# Editing an antibody Fv against a NADAR domain-containing protein

The target is a NADAR domain-containing protein, with this sequence: MIKFSRSNEKYGCFSNFYPCSVEYGGIVYPNSECAWQSLKTLDMEKRKKFATYKAAGAKKMGRRVELRSDWEEVKYQLMVNVCYAKFSQNKELKSILQATGEEELIENTTAWHDNVWGNCECERCKETEGKNLLGKALMEVRSKLK

The starting antibody Fv, numbered sequentially along each chain: VH: EVKLEESGGGLVQPGGSMKLSCAASGFTFSDVNMDWVRQSPEKGLEWVAEIDIEDYKYAIHYAESVKGRFTVSRDDSKSSVYLQMNSLRAEDTGIYYCSGQSLLYWGQGTLVTVSA VL: QVVLTQSPGIMSASPGEKVTITCSASSSVSAMYWFQQKPGTSPKLWIYSTRNLASGVPARFRGSGSGTSYSLTISRMEAEDAATYYCQQSFFGISTFGGGTKLEIK

The predicted pose of the binder on its target:
Amino acid sequence: MIKFSRSNEKYGCFSNFYPCSVEYGGIVYPNSECAWQSLKTLDMEKRKKFATYKAAGAKKMGRRVELRSDWEEVKYQLMVNVCYAKFSQNKELKSILQATGEEELIENTTAWHDNVWGNCECERCKETEGKNLLGKALMEVRSKLK
Amino acid sequence: EVKLEESGGGLVQPGGSMKLSCAASGFTFSDVNMDWVRQSPEKGLEWVAEIDIEDYKYAIHYAESVKGRFTVSRDDSKSSVYLQMNSLRAEDTGIYYCSGQSLLYWGQGTLVTVSA
Amino acid sequence: QVVLTQSPGIMSASPGEKVTITCSASSSVSAMYWFQQKPGTSPKLWIYSTRNLASGVPARFRGSGSGTSYSLTISRMEAEDAATYYCQQSFFGISTFGGGTKLEIK
């Protein structure tokens, strides 16, 4: 079992906030957070704007965007797709992910209380086990990488 | 129309202090990180400081050359970013730009001259 | 701290020539940004995230590179392209600029 967050020395690169080039849909993003948040809209000009934000700003702007009608149906698969682009396009990151073998990957989201994409261990949030969707997406990507 | 307007520059003696201001309009100021960048003929463009948004706890970073002497801050209610400069040196002389959204937006700059 | 070294420092090109400006990083970086500056004006973001052209930038410009080696290319030089170009990178909130390349028209 590997619990990771942005600040983790070895596995911080699993966070969507980690700075790395991710090309998706013809746009190069400065991190996978910008890429993923941009997919909440189908408007390509709005997607380009996400690539000029830092990760925190992209996340905040993503809460305000007019959501595509199918967002809830596609959001997990889009996370898998963005993470696949990230780890297939960045050789060092690919190697780190593959080296985790069959370990369970869990995003520790205690700092911002996200029990959907990660698992929050604070006293309030621990009453409900986090869904760990980012960890699940990373493990799916790990299984698909050559 | 995006506008960034710097103010507060001028002449100051070595060891002195100065506070720069930057007023922003035309975008959602609280969504974007803000930077200070300076320029001199000798060094070209030199990044000085960054302050992120409230949602990232206003995380701040400084260039090593100014750390301990300069303080960046922001006031989201006034759409403004500030640079307090203390213990000024001749090498701090230059045009100081306010910039935002990962250096997408730039002001016109304000001149700071540190001279005896 | 990542040092960015631009080459050449100054160059001239005739209209229609291909221009390449390089930016070398002292250690691997995740992306490169390019700025254009004309005398008496503020820098303008020109290329972001290595390959994306900023709004209004002509299609004759291209950014490329990875790791420690990046470039800005103009396929056919035009008079309006005469300017100083700076490369820039950012990593965990710490940014650095290259020394600049002054591009002149012949």

Every structure and every effect on binding described here was predicted by computer, and none was measured.

## Light CDR2 and the neighboring framework

The first step, light Tyr48→Arg, ranked lower than the starting design, which remained the reference. This framework tyrosine had rested against Ala51 and Thr52 in a target helix. Arginine kept only Thr52, and light Ser49 lost touch with target Val28. New polar contacts elsewhere, including a salt bridge from heavy Asp31 to target Lys60, did not compensate. A flexible, charged chain may be a poor substitute for a ring on this uncharged patch.

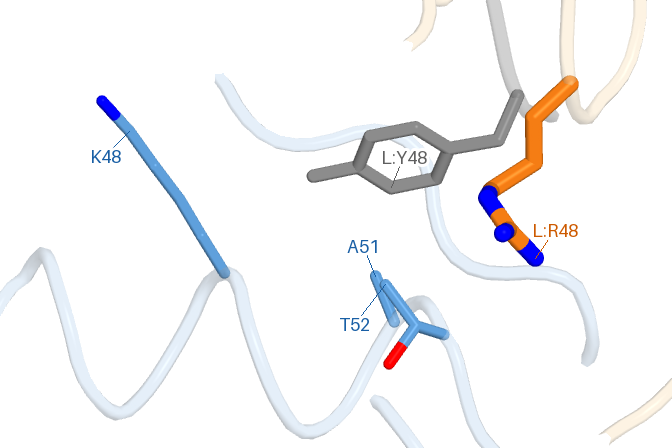
Light Tyr48→Arg beside target Lys48, Ala51 and Thr52, with the old side chain in gray, the new one in orange and target residues in blue. In every panel, a dashed line is a polar contact in that particular model; the text counts only contacts that most of the models share.

Next door in CDR2, light Ser49→Asp was predicted to bind far more weakly. Serine had sat against Val28, on a target strand, whereas the variant could not be placed on the target reliably. One plausible cause is the cost of stripping water from a carboxylate beside a hydrophobic side chain.

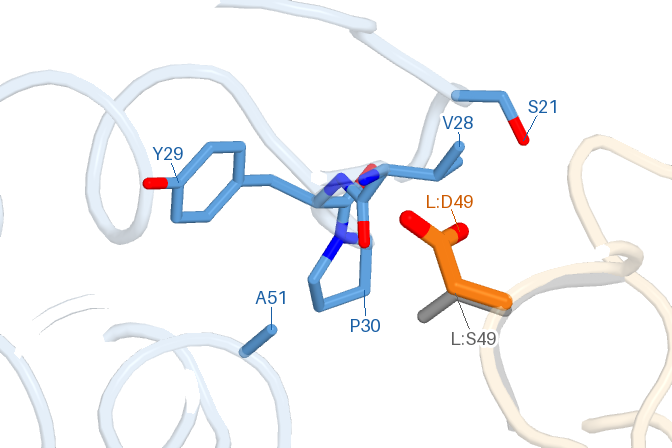
Light Ser49→Asp, overlaid on the earlier design's pose, near target Val28, Pro30 and Ala51.

## The heavy chain around target Tyr53 and Lys54

Heavy Asn33→Asp, in CDR1, raised predicted affinity and became the reference. Both residues lay against Lys54 in a target loop, and no new salt bridge appeared. Aspartate has almost the same shape as asparagine, so the likely benefit was electrostatic: more negative charge near the lysine, with little change in fit. Heavy Glu50 and Asp52 had already formed salt bridges with that lysine in the starting design.

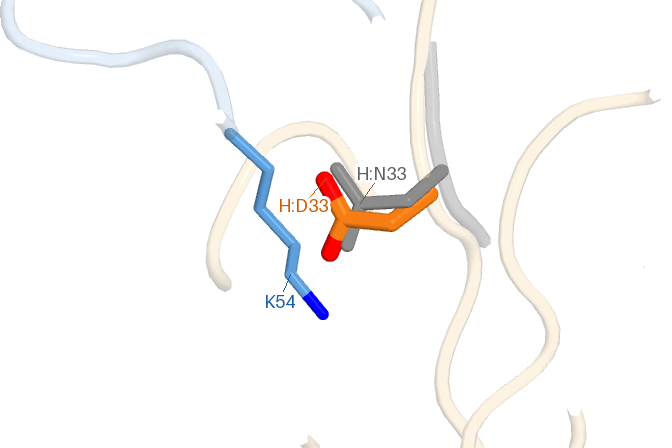
Heavy Asn33→Asp next to target Lys54.

In CDR3, heavy Gln101→Asn made a much poorer predicted binder. Glutamine had hydrogen-bonded to target Thr52 while leaning on Tyr53. Asparagine preserved the Tyr53 contact but lost the hydrogen bond, probably because its amide sits on a chain one carbon shorter. Heavy Glu50 also stopped packing against target Lys54.

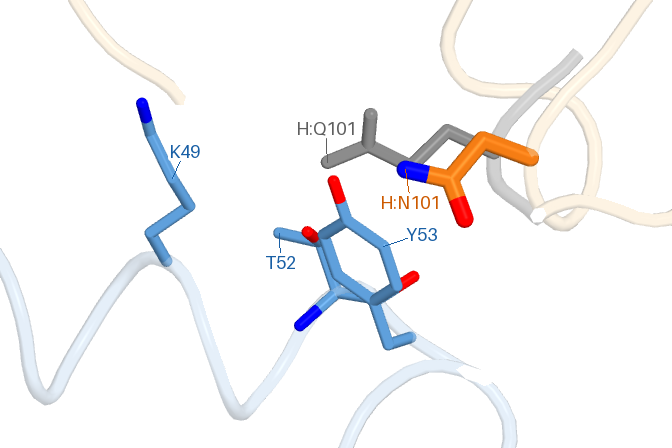
Heavy Gln101→Asn with target Lys49, Thr52 and Tyr53.

Heavy Asp33→Glu ranked about level with the reference, so aspartate stayed. The longer acid still met target Lys54, while contacts shifted around it. Heavy Asp31 gained a salt bridge to target Lys60, heavy Asp55 lost its bridge to Arg63, and heavy Glu50 again lost its packing against Lys54. Charge seemed to matter more than exact length at position 33. The Glu50 change, seen here without a penalty, is also a doubtful explanation for other outcomes.

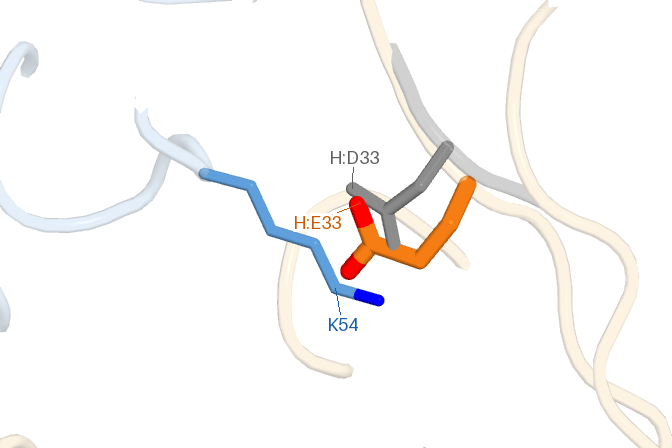
Heavy Asp33→Glu beside target Lys54.

## Light positions 31 and 48

With light Ala31→Thr, in CDR1, predicted affinity fell sharply. Alanine had only grazed Ser21 in a target loop, and threonine did the same. Apart from that recurring loss of heavy Glu50 packing, nothing changed in the contacts, which leave the size of the drop unexplained.

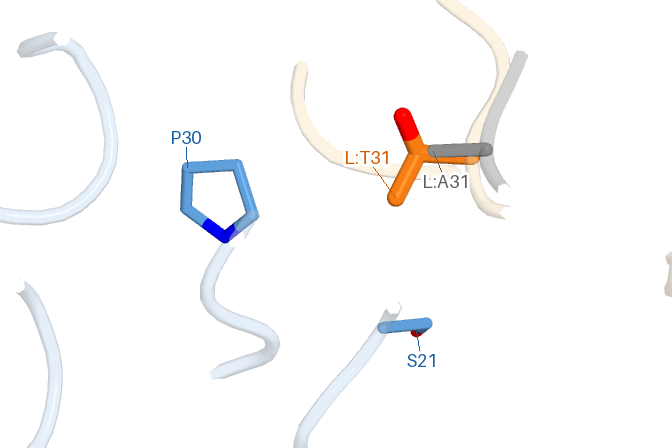
Light Ala31→Thr near target Ser21 and Pro30.

Light Tyr48→Ile was expected to be a much weaker binder. Isoleucine kept the tyrosine's contacts with target Ala51 and Thr52, and light Tyr33 and Ser49 even gained hydrogen bonds to the target backbone. Across the interface, however, heavy Val32 came away from target Tyr53 and heavy Glu50 no longer lay against Lys54. Replacing a flat ring with a branched side chain may have changed how the whole Fv sat, although the local contacts showed no problem.

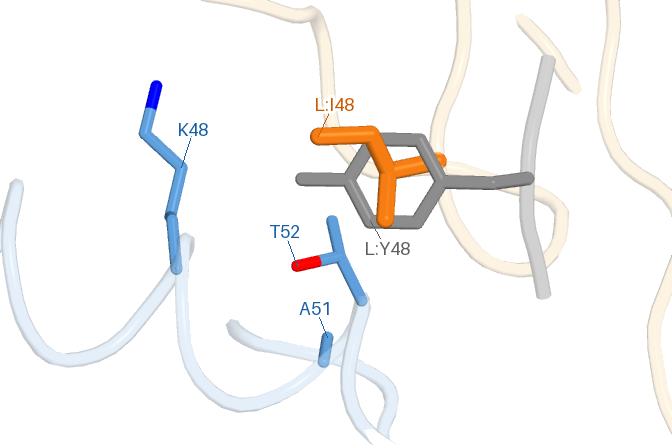
Light Tyr48→Ile with target Lys48, Ala51 and Thr52.

## Heavy CDR1 and CDR3

Heavy Val32→Asp, in CDR1, ranked far lower. Valine had provided a nonpolar surface for target Tyr53, and with aspartate the model found no dependable arrangement of the complex. An acid had helped just one position away, but that residue faced a lysine. This one faced an aromatic ring, which presumably offered little to offset a buried charge.

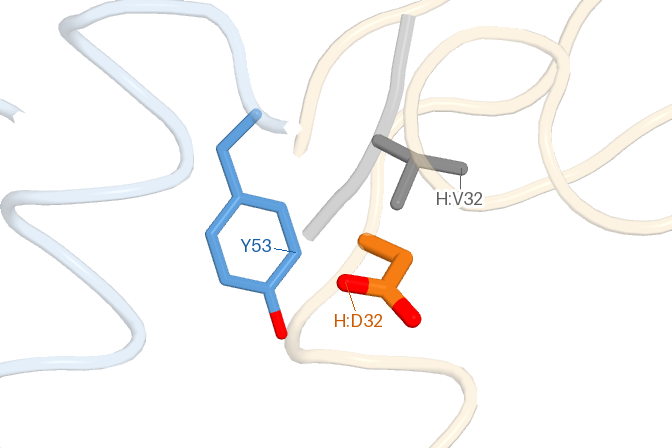
Heavy Val32→Asp next to target Tyr53.

The CDR3 edit heavy Ser102→Asp was also predicted to bind much more weakly. In the reference, serine only brushed target Thr52, Tyr53 and Lys54, though in the starting design it had hydrogen-bonded to the Thr52 backbone. The variant's binding mode was uncertain. Despite the nearby lysine, a larger, charged group may fit badly so close to the target's main chain.

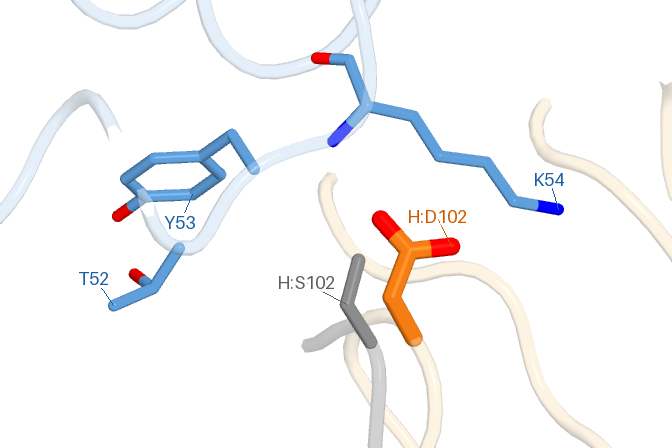
Heavy Ser102→Asp with target Thr52, Tyr53 and Lys54.

Heavy Gln101→Tyr gave a far poorer predicted binder. Where glutamine had bonded to target Thr52 and touched Tyr53, tyrosine left no trustworthy complex to inspect. With both a shorter amide and a bulky ring faring badly, the position appeared to need glutamine's particular reach and slim shape.

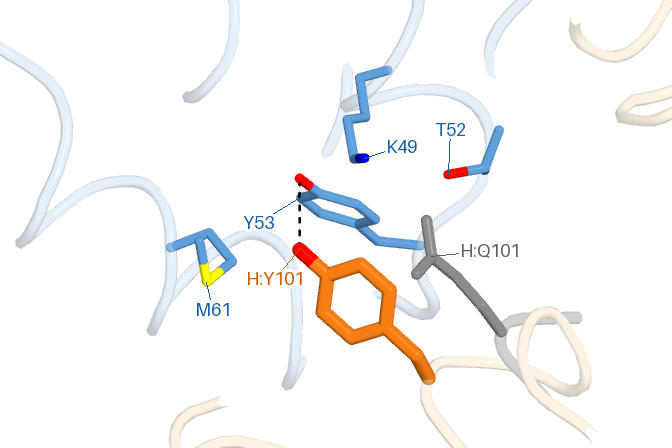
Heavy Gln101→Tyr among target Lys49, Thr52, Tyr53 and Met61.

## The light loops and their heavy-chain partners

Predicted affinity was much lower for heavy Ser102→Ile/light Ser49→His/light Asn52→Ser. In the reference, heavy Ser102 had skimmed target residues 52 to 54. Both light CDR2 residues had touched target Val28, with Asn52 also hydrogen-bonding to its backbone. The variant's placement was unreliable. Enlarging the serines could have caused crowding, and shortening the asparagine could have broken its bond, but the step did not separate these possibilities.

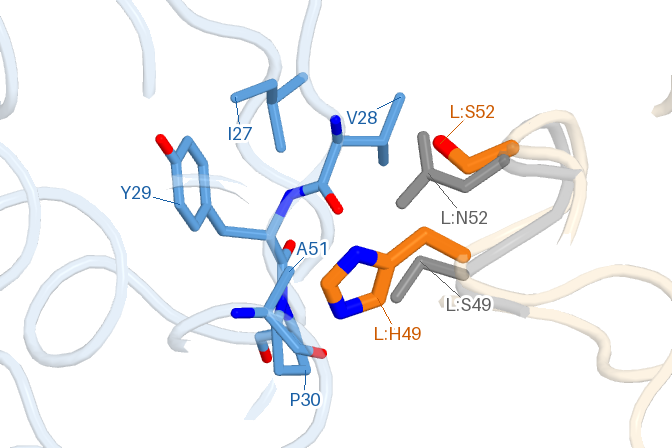
Light Ser49→His/Asn52→Ser, overlaid on the earlier design's pose, around target Ile27, Val28 and Tyr29.

Light Ser30→Arg, in CDR1, ranked well below the reference. The backbone hydrogen bond to target Ser21 survived, but the packing contact moved from Cys20 to Pro19, and heavy Glu50 lost its packing against Lys54. Arginine found no salt bridge, so it may have brought bulk and charge to a loop with no use for either.

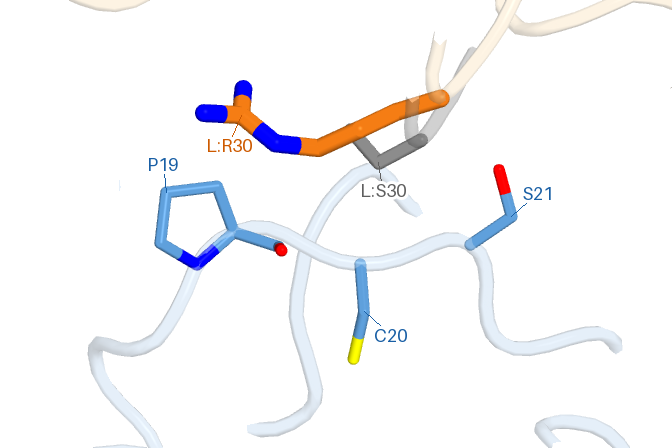
Light Ser30→Arg beside target Pro19, Cys20 and Ser21.

Heavy Ile53→Val/light Arg51→Gln/light Asn52→Ser was expected to bind far more weakly. All three edits shortened CDR2 residues that touched the target. Heavy Ile53 had met Ala56, light Arg51 had paired with Glu23 and lain against Val28, and light Asn52 had bonded to the Val28 backbone. No convincing complex emerged. Glutamine cannot preserve a salt bridge, which may have contributed, but no single edit could be blamed.

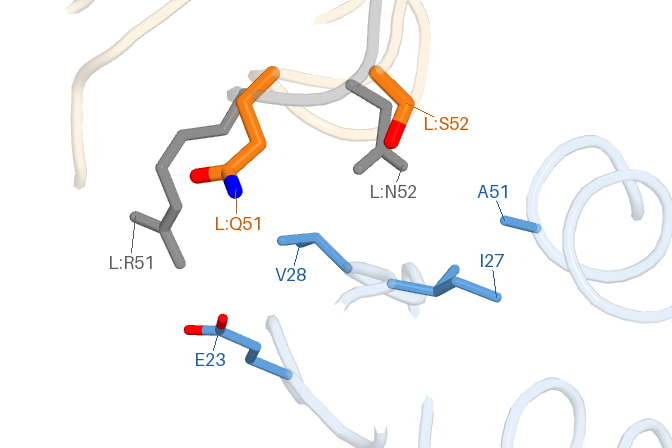
Light Arg51→Gln/Asn52→Ser near target Glu23, Ile27 and Val28.

## Heavy CDR2 and the light-chain face

Heavy Tyr56→Asp, in CDR2, was predicted to bind more tightly and joined Asp33 in a new reference. Tyrosine had spread across target Arg6, Phe17 and Ala56. Aspartate gave up Phe17, kept Ala56 and formed a salt bridge with Arg6, a loop residue. Pairing with the arginine's charge was apparently worth more than the lost aromatic surface.

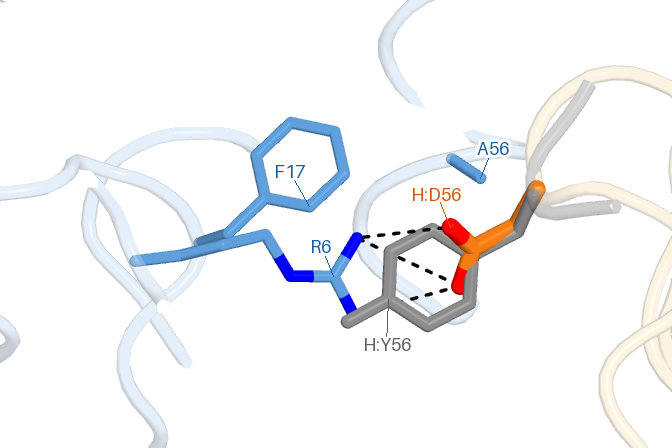
Heavy Tyr56→Asp with target Arg6, Phe17 and Ala56.

Light Tyr48→Leu lowered predicted affinity. Leucine touched target Thr52 but not Ala51, and heavy Ile53 lost contact with target Lys60. The missing Ala51 contact could not be the whole story at this position, since isoleucine had kept it and suffered a larger drop. What arginine, isoleucine and leucine all lacked was tyrosine's hydroxyl-tipped ring, suggesting that hydrophobicity alone was not enough.

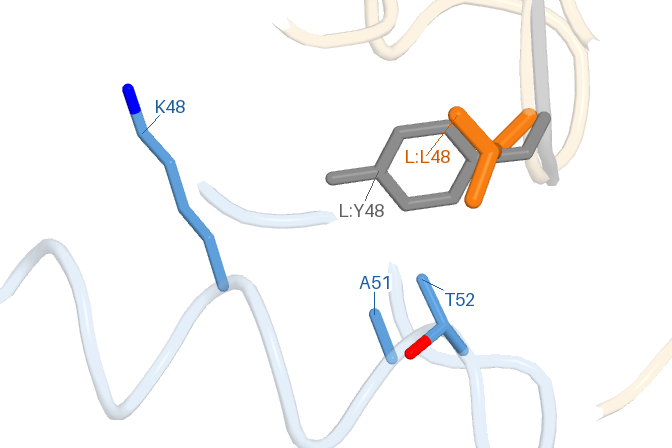
Light Tyr48→Leu beside target Lys48, Ala51 and Thr52.

Heavy Thr28→Gln/light Ser49→Phe/light Asn52→Phe ranked much lower. In heavy CDR1, position 28 stayed at the fringe of target Arg64. Light Phe49 extended the serine's Val28 contact to Cys20, Ser21 and Pro30, while light Phe52 touched Val28 without the asparagine's backbone hydrogen bond. Heavy Ser102 lost its bond to the target Thr52 backbone, and heavy Glu50 and Ile53 lost packing against Lys54 and Lys60, respectively. The rings may have gained surface at the cost of the overall fit, though the edits' individual effects remained unknown.

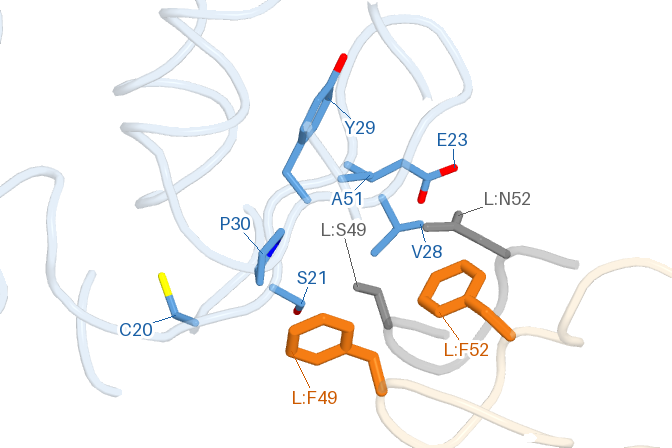
Light Ser49→Phe/Asn52→Phe around target Cys20, Ser21, Val28 and Pro30.

Heavy Lys57→Asn/light Ala31→Val/light Gly93→Asp made a better predicted binder and became the reference. In light CDR3, glycine had scarcely reached target Lys54, whereas aspartate formed a salt bridge with it. Light Val31 settled against target Ser21 and Pro30, although light Ser30 lost its backbone hydrogen bond to Ser21. Heavy CDR2 position 57 had no lasting target contact before or after, but the edit removed a positive charge from a loop facing basic residues.

Any of these could have helped. Valine resembles the earlier threonine in shape, with a methyl replacing the hydroxyl, so position 31 may prefer a nonpolar group. The accompanying edits could equally have masked a cost.

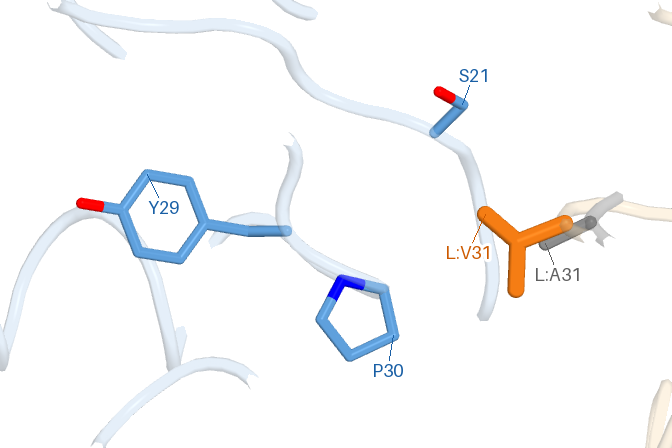
Light Ala31→Val with target Ser21, Tyr29 and Pro30.

## The complete interface

The best design overall carried heavy Asn33→Asp/Tyr56→Asp/Lys57→Asn and light Ala31→Val/Gly93→Asp. It was predicted to bind far more tightly than the starting Fv, and its interface was modelled with confidence.

Its sequence: VH: EVKLEESGGGLVQPGGSMKLSCAASGFTFSDVDMDWVRQSPEKGLEWVAEIDIEDDNYAIHYAESVKGRFTVSRDDSKSSVYLQMNSLRAEDTGIYYCSGQSLLYWGQGTLVTVSA VL: QVVLTQSPGIMSASPGEKVTITCSASSSVSVMYWFQQKPGTSPKLWIYSTRNLASGVPARFRGSGSGTSYSLTISRMEAEDAATYYCQQSFFDISTFGGGTKLEIK

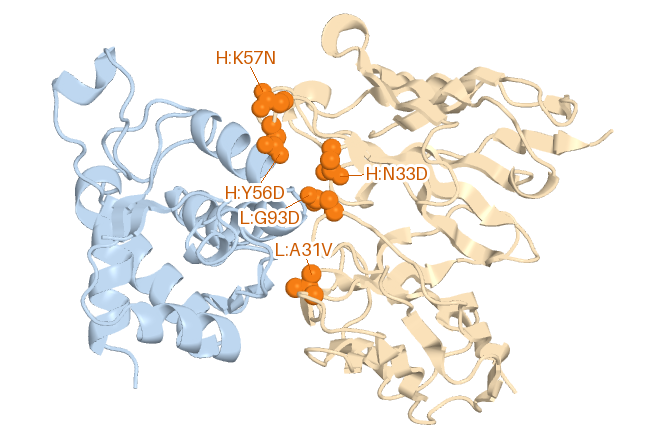
The final complex, with the target in pale blue, the binder in pale orange and the side chains that differ from the start as orange spheres.

The predictions favored acids facing the target's basic residues. Heavy Asp33, Glu50 and Asp52 and light Asp93 surrounded target Lys54, and glutamate served about equally well at heavy position 33. Heavy Asp56 paired with target Arg6, heavy Asp55 with Lys60 and Arg63, and heavy Asp31 with Arg64. Light Arg51 supplied the opposite charge for target Glu23.

On the uncharged surfaces, the favored design relied on shape and hydrogen bonding. It kept heavy Val32 against target Tyr53, heavy Gln101 and Ser102 bonded to Thr52, and light Tyr48 over Ala51 and Thr52, with its final model adding a bond to the target Lys48 backbone. Small light Ser49 and the amide of light Asn52 met target Val28. Light Ser30, Val31, Phe91 and Phe92 covered target residues 18 to 21 and Pro30, though the phenylalanines were never varied.

The predictions argued against acids at heavy 32, heavy 102 or light 49, arginine at light 30, threonine at light 31, and every replacement tried for heavy Gln101 or light Tyr48. Combinations that altered light CDR2 also ranked poorly. Added negative charge was favored where it directly faced a lysine or arginine, with the neighboring nonpolar contacts and hydrogen bonds largely preserved.